Scientist: A glutamate near the end of a helix marks one edge of this site on an acyl-CoA hydrolase from Eubacteriales.

The target is: MKKYYATHLVKSEDLNHHGTLFAARTASWFVESAFIAAACEHGDPSEIVCRNIHGMSFRTPVRNGSVVRFTSRVVHTGSTSLMVHVEVSDELTGQLAVDGYLTFVTVYKETGEKHPHGIVLDEPEDAHEVAEREGAQRLRAGL

The starting binder is: MTKEEAQAIFEKYEPRYEKLRKKLRKLARKFQRAIRNGDSLEKRERVLRKMAKVQGKMDKIHYKIVKELMNN

In silico complex, binder last:
């Protein structure tokens, strides 16, 4: 599936009291990045509603002056749902700082009723994408 | 709109976004060198202000993408 990118400078205003990137700020950027991936794959962002944030795995702290890259990809589809995997990495080192999955549903904007979206996953690009899709399947199986 | 039209909106801005990202990456390396070399707080803050200006331009592009997606 196509990758969607966003880049953020971590500024002093983005920090918690420990001097590292605040989880709420990360979550805001995380959802925005995932929404763009879902909206672009569907074509109508007015029909895209976030249903679940399946958590965020914070792996390494991110400091003031760091530049982080958000990479988002649709990795699972149901009839009316899509799952997006988001990875947050340091732009200079490539160190994975945060990752997680979100579920969006497609709805009619006027009624809020779910409807099928018809999005089909293409061939996985590499072993990394295969692993992302397997992670999505495990999450879906636990729901 | 169609998937292709939505992707075209995103892709329209991608070259400008990537150019700014590369500039920001260069400044980020400069900031890390200033820390390693023990450069003054004033010099480090000057690099951060340049980075913030580049990020501001990237934020404006991101906002335009979202506005165009939502207005079609």
């Amino acid at each position: 599936m196509k990758k969607y990118y966003a880049t953020h400078l971590v500024k002093s205003e983005d920090l918690n009291h420990h001097g590292t990137l605040f989880a709420a700020r990360t979550a805001s950027w995380f959802v925005e990045s995932a929404f763009i991936a879902a909206a672009c794959e569907h074509g109508d962002p007015s029909e895209i509603v976030c249903r679940n944030i399946h958590g965020m795995s914070f792996r390494t702290p991110v400091r003031n002056g760091s530049v982080v890259r958000f990479t988002s990809r649709v990795v699972h589809t149901g009839s009316t749902s899509l799952m997006v995997h988001v990875e947050v990495s340091d732009e200079l080192t490539g160190q994975l700082a945060v990752d997680g999955y979100l579920t969006f549903v497609t709805v009619y904007k006027e009624t809020g009723e779910k409807h099928p979206h018809g999005i089909v996953l293409d061939e996985p690009e590499d072993a990394h994408e295969v692993a992302e899709r397997e992670g999505a399947q495990r999450l879906r199986a636990g729901l | 709109m169609t998937k292709e039209e939505a992707q075209a909106i995103f892709e329209k801005y991608e070259p400008r976004y990537e150019k700014l990202r590369k500039k920001l990456r260069k400044l980020a390396r400069k900031f890390q060198r200033a820390i390693r070399n023990g450069d003054s707080l004033e010099k480090r803050e000057r690099v951060l202000r340049k980075m913030a200006k580049v990020q501001g331009k990237m934020d404006k592009i991101h906002y335009k993408i979202v506005k165009e997606l939502m207005n079609n």

Colleague: The structures are models, so every effect on binding is a prediction. Each step makes swaps in the binder's parent sequence, the best so far.

Scientist: What about methionine in place of Lys3 and valine in place of Ala28? In the binder's first helix, these form a salt bridge with target Glu41 and touch target Leu92, respectively.

Colleague: That comes out far behind in the prediction. Val28 adds target Val67, but Met3 cannot pair with Glu41's charge, a plausible cost.

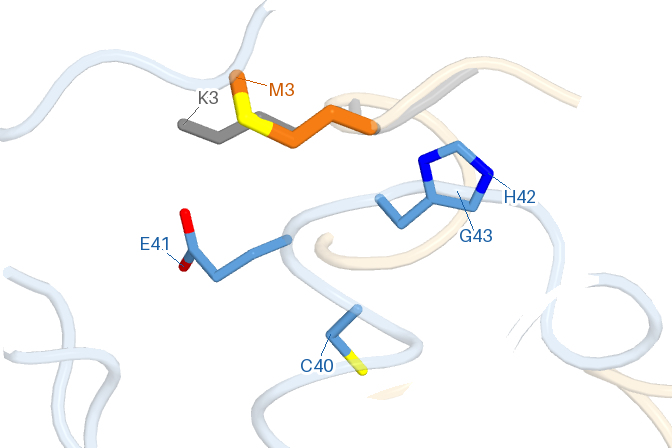
Methionine in place of Lys3 near target Glu41, with the old side chain gray, the new orange and target residues blue. Each close-up shows one of several predicted models, with close polar atoms joined by dashes; the description keeps to bonds found in a majority of the models.

Scientist: Leucine in place of Ala6, against target Cys40 and Gly43, with valine in place of Leu48, which grazes target Leu9?

Colleague: A much weaker binder is expected. Leu6 keeps the same neighbors, but binder Gln7 loses its hydrogen bond to target Glu41. The extra bulk may disturb that corner.

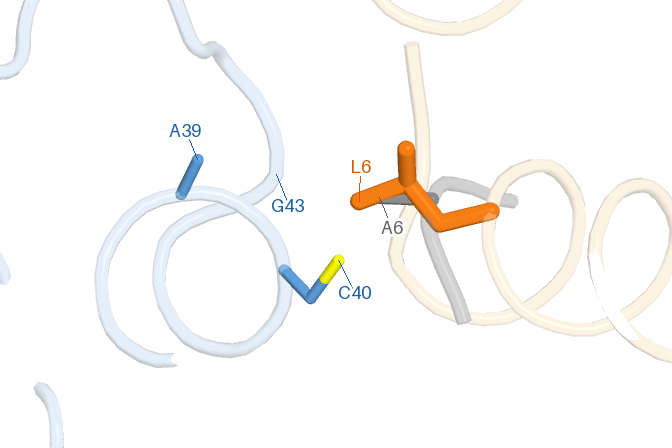
Leucine in place of Ala6, beside target Cys40 and Gly43.

Scientist: Methionine in place of Leu24, on target Val67, and leucine in place of Met70, on target Pro45?

Colleague: The pair is predicted to be neutral. Both keep their partners, so similar hydrophobic side chains seem interchangeable here.

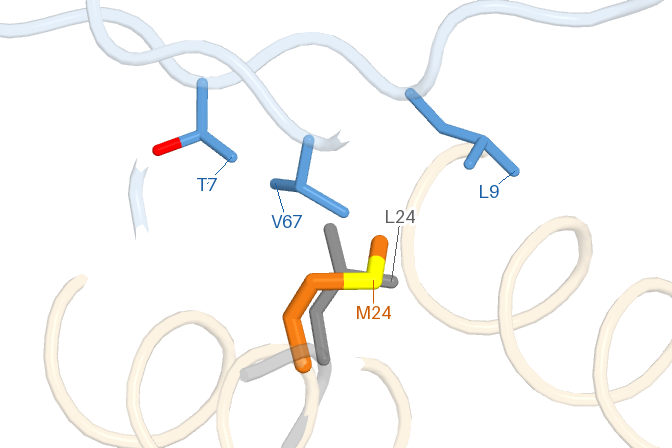
Methionine in place of Leu24, near target Val67.

Scientist: Serine in place of Arg29, against target Leu92, and isoleucine in place of Val66, which brushes target Ile36?

Colleague: The prediction hardly moves. Ser29 nearly lets go while Ile66 settles against target Glu32 and Ile36, perhaps an even trade.

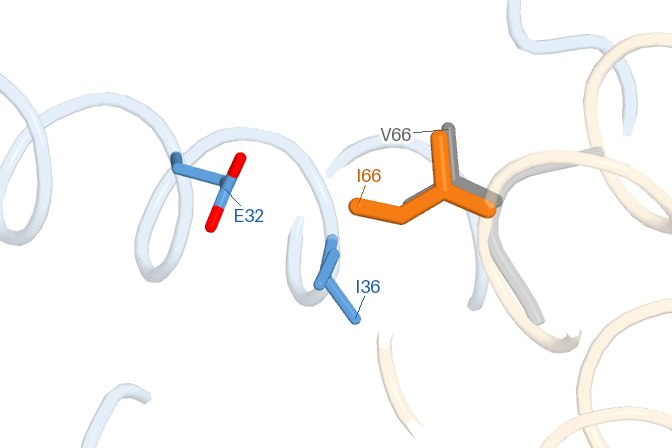
Isoleucine in place of Val66, by target Glu32 and Ile36.

Scientist: Serine in place of Gln7 and methionine in place of Phe31? The glutamine hydrogen-bonds to target Tyr4 and Glu41 and touches Cys40; the ring rests on target Gly65.

Colleague: This is predicted to be strongly deleterious. Neither replacement holds a steady contact, and serine is probably too short to fill the space.

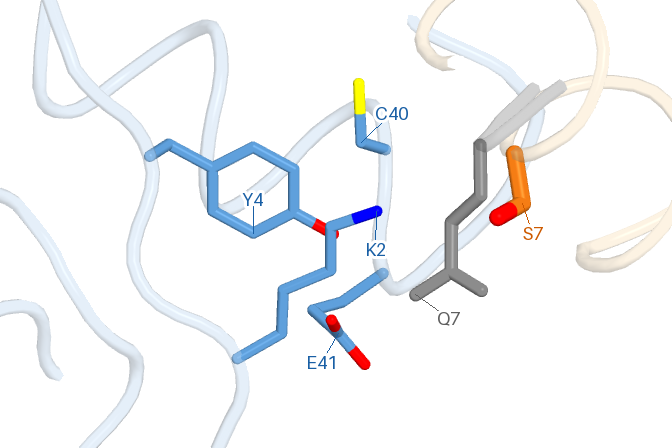
Serine in place of Gln7, with target Tyr4, Cys40 and Glu41.

Scientist: Leucine in place of Ala28 and tyrosine in place of Arg29, both against target Leu92?

Colleague: They come out behind in the prediction. Leu28 gains target Val67, but binder Phe31 leaves target Gly65. Both enlargements of Ala28 accompany losses, hinting at limited room, though neither is isolated.

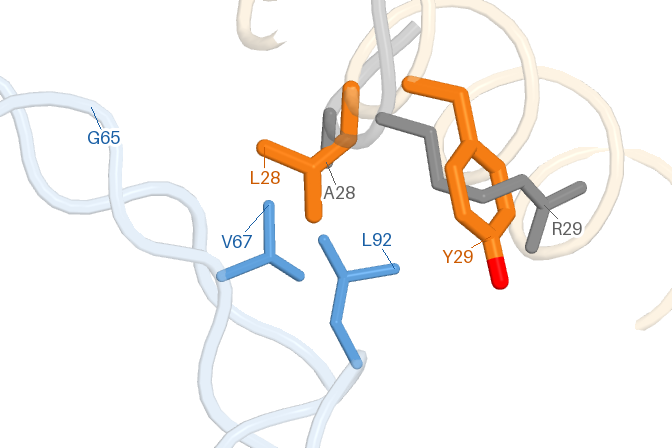
Leucine in place of Ala28 and tyrosine in place of Arg29, near target Val67 and Leu92.

Scientist: Arginine in place of Lys3, the partner of target Glu41, and arginine in place of Ala52, barely reaching target Leu9 from the second helix?

Colleague: This is expected to be a stronger binder and becomes the parent sequence. Arg3 keeps the salt bridge, while Arg52 lies against target Lys11 and pairs with target Glu13. That added charge pair may explain the gain.

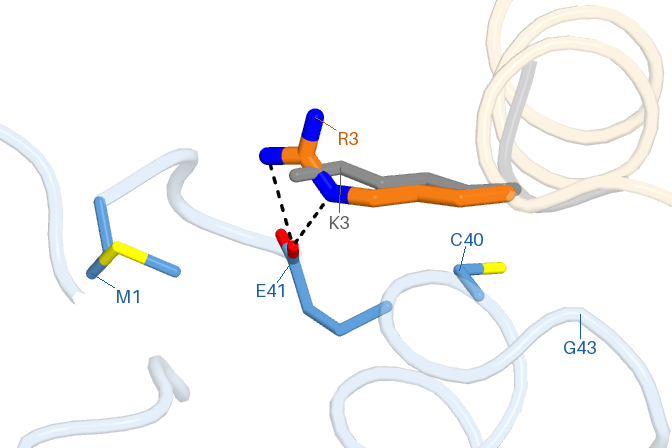
Arginine in place of Lys3, beside target Glu41.

Scientist: Arginine in place of Glu14, now paired with target Lys2, and alanine in place of Phe31, on target Gly65?

Colleague: They come out level in the prediction. Both contacts disappear, and Arg14 only skims target Tyr5, so neither seems essential.

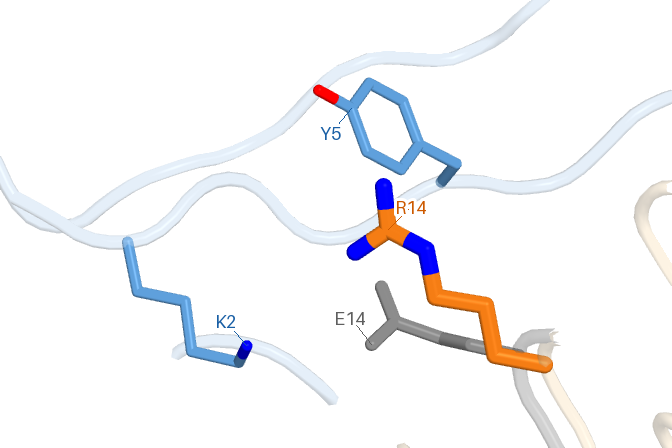
Arginine in place of Glu14, near target Lys2 and Tyr5.

Scientist: Isoleucine in place of Met51, on target Leu9, and asparagine in place of Gln55, which hydrogen-bonds to the backbone of target Thr7 and Leu9?

Colleague: Predicted binding is much weaker. Both still touch Leu9, but the shorter Asn55 misses target Thr7 and His8, and binder Arg52 loses its salt bridge. Together the swaps may unsettle this helix's fit.

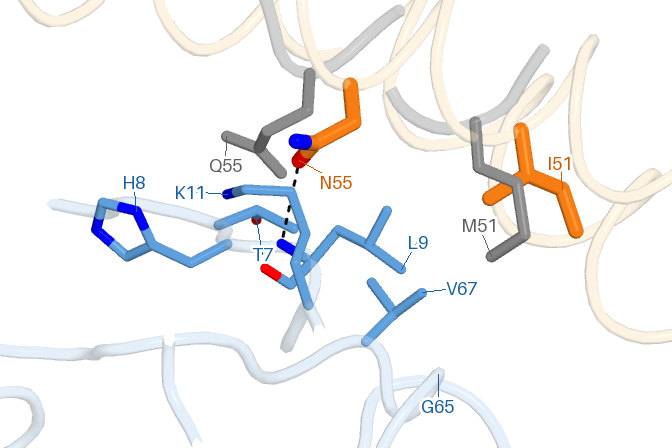
Isoleucine in place of Met51 and asparagine in place of Gln55, along target Thr7, His8 and Leu9.

Scientist: Leucine in place of Arg3, paired with target Glu41, and isoleucine in place of Phe31, over target Gly65?

Colleague: The design falls far behind in the prediction. Leu3 touches Glu41 without a salt bridge, and Ile31 loses contact. Since alanine is tolerated at 31, the missing charge is the likelier cause.

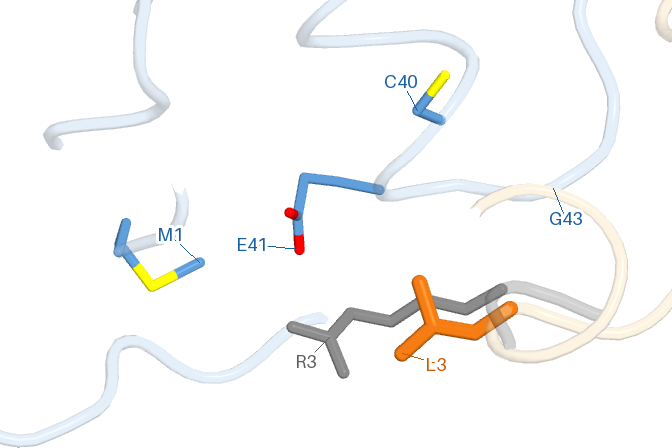
Leucine in place of Arg3, next to target Glu41.

Scientist: Tyrosine in place of Phe10, which lies against target Tyr4, Ile36 and Cys40, and phenylalanine in place of Met70, on target Pro45?

Colleague: These are predicted to be beneficial, and both enter the parent sequence. Tyr10 keeps those contacts, adds target Lys2 and hydrogen-bonds to target Tyr5's backbone. Phe70 spreads across target Phe35, Pro45 and Ser46. Either the hydroxyl or the broader packing could be responsible.

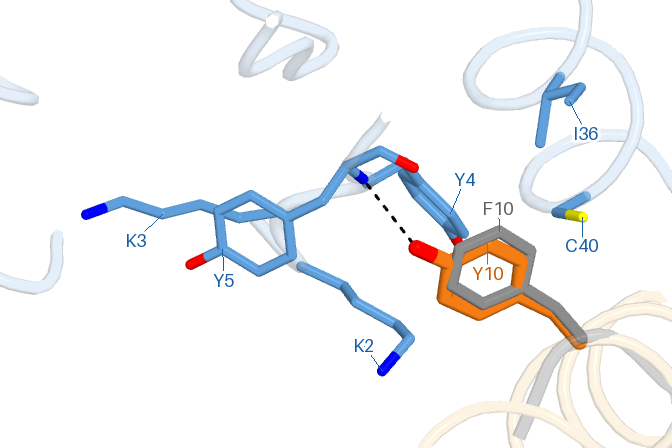
Tyrosine in place of Phe10, among target Tyr4, Tyr5, Ile36 and Cys40.

Scientist: Tryptophan in place of Phe31, on target Gly65, and methionine in place of Tyr63, which has no lasting target contact?

Colleague: No real change is predicted. Trp31 still rests on Gly65 and Met63 stays uninvolved, so the larger ring apparently adds nothing.

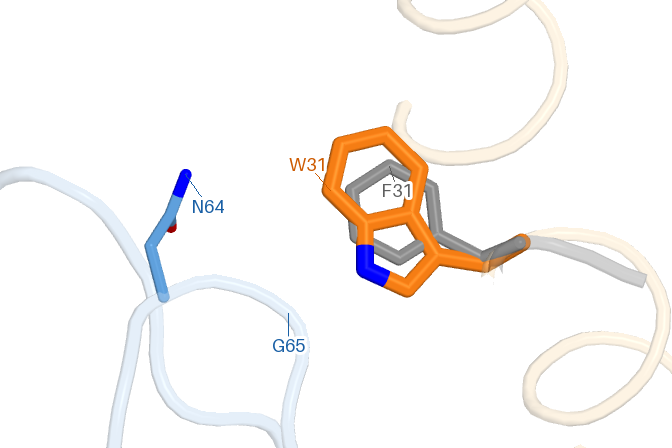
Tryptophan in place of Phe31, by target Asn64 and Gly65.

Scientist: Isoleucine in place of Gln7, the hydrogen-bond partner of target Tyr4 and Glu41, and lysine in place of Arg25, against target Glu91?

Colleague: Binding is expected to be similar. Ile7 gives up those bonds but touches target Lys2 and Cys40, and Lys25 shifts to target Leu92. Given the serine result, filling position 7 may matter more than hydrogen bonding.

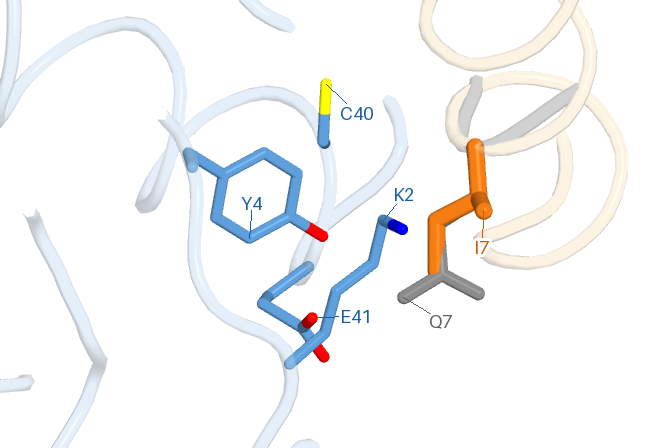
Isoleucine in place of Gln7, near target Lys2 and Cys40.

Scientist: Histidine in place of Arg25, on target Glu91, and valine in place of Met51, on target Leu9?

Colleague: The prediction has them even with the parent sequence. His25 hydrogen-bonds to Glu91 and Val51 adds target Lys11, but contacts lost elsewhere may offset that.

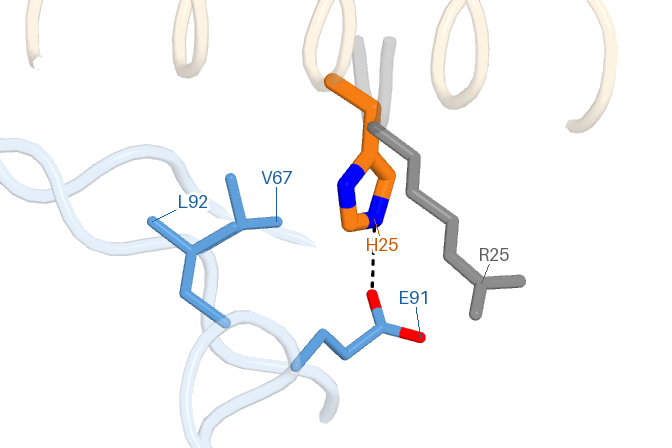
Histidine in place of Arg25, with target Val67 and Glu91.

Scientist: Isoleucine in place of Leu24, on target Val67, and asparagine in place of Gln55, bonded to the backbone of target Thr7 and Leu9?

Colleague: This combination is predicted to be neutral. Ile24 keeps Val67; Asn55 again loses Thr7 but retains target His8 and Leu9. Asparagine alone therefore seems insufficient to explain the earlier drop, which may depend on its pairing with binder Ile51.

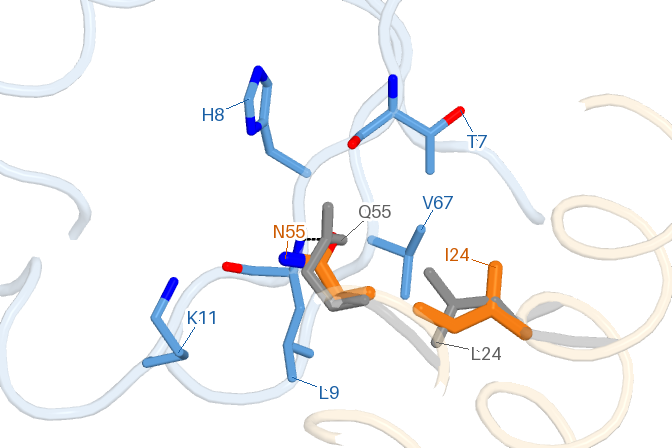
Isoleucine in place of Leu24 and asparagine in place of Gln55, near target His8, Leu9 and Val67.

Scientist: Phenylalanine in place of Glu14, paired with target Lys2, and glycine in place of Arg25, against target Glu91?

Colleague: Neither a stronger nor a weaker binder is expected. Phe14 leans on target Tyr5 instead, and Gly25 hardly touches anything, suggesting that side chain is dispensable.

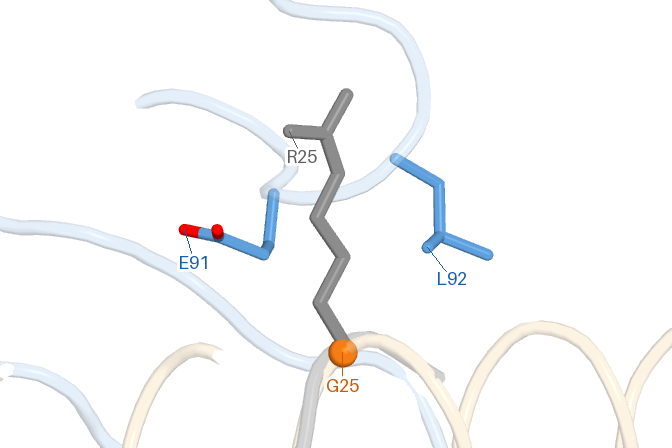
Glycine in place of Arg25, near target Glu91 and Leu92.

Scientist: Lysine in place of Arg3, which now pairs with target Glu41 and Asp122, and leucine in place of Phe31, on target Gly65?

Colleague: It is a tie in the prediction. Leu31 only grazes Gly65, and Lys3 loses Asp122 but holds Glu41, apparently the bridge that counts.

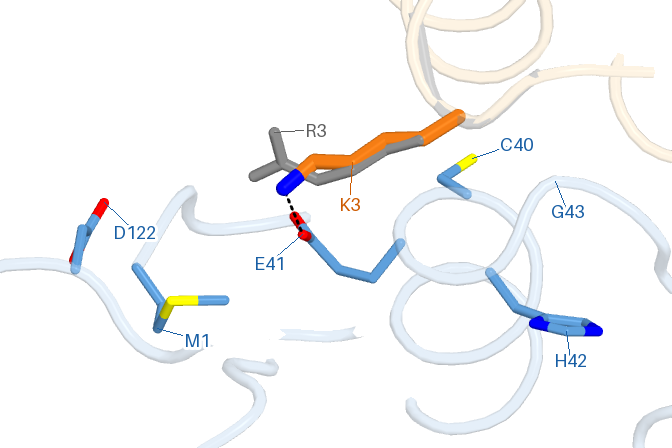
Lysine in place of Arg3, with target Glu41 and Asp122.

Scientist: Lysine in place of Arg3, with those same partners, plus lysine in place of Gln32, which skims target Gly65 and Leu92?

Colleague: The predicted effect is again neutral. Lys3 keeps Glu41, and Lys32 stays peripheral. With lysine seemingly matching arginine here, the earlier gain more likely comes from binder Arg52.

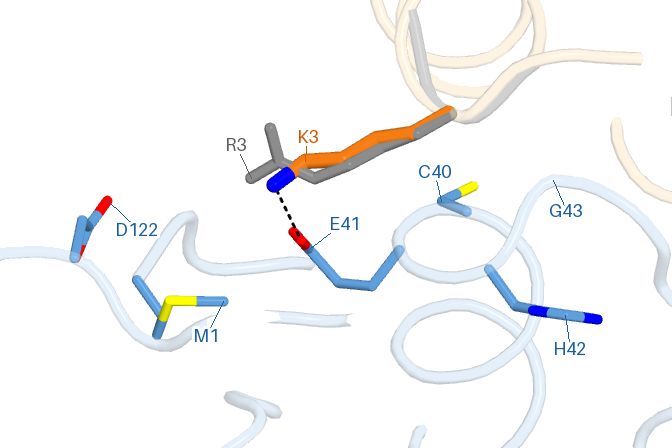
Lysine in place of Arg3, near target Glu41, Gly43 and Asp122.

Scientist: Which design is best overall?

Colleague: The one carrying Arg3, Tyr10, Arg52 and Phe70. It comes out far ahead of the start in the prediction, with a confidently modeled interface.

Its sequence is: MTREEAQAIYEKYEPRYEKLRKKLRKLARKFQRAIRNGDSLEKRERVLRKMRKVQGKMDKIHYKIVKELFNN

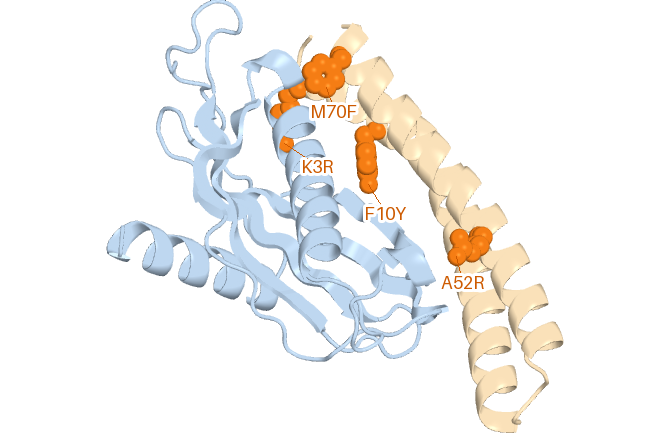
The whole final complex, with the target pale blue, the binder pale orange and the changed side chains as orange spheres.

Scientist: So what does this target want from a binder?

Colleague: The predictions favor lysine or arginine at binder position 3 for target Glu41, and arginine at 52 for target Glu13. They favor tyrosine at 10, packing on target Tyr4 and Ile36 while bonding to Tyr5's backbone, together with phenylalanine at 70 over target Phe35 and Pro45. Position 7 suits glutamine or isoleucine, 24 a hydrophobic side chain, and 55 an amide that reaches the backbone of the target's strand. Positions 14, 25 and 31 look more forgiving.

Because swaps come in pairs, blame is tentative, but the predictions argue against a hydrophobic residue at 3, extra bulk at 6 or 28, serine at 7, and isoleucine at 51 combined with asparagine at 55.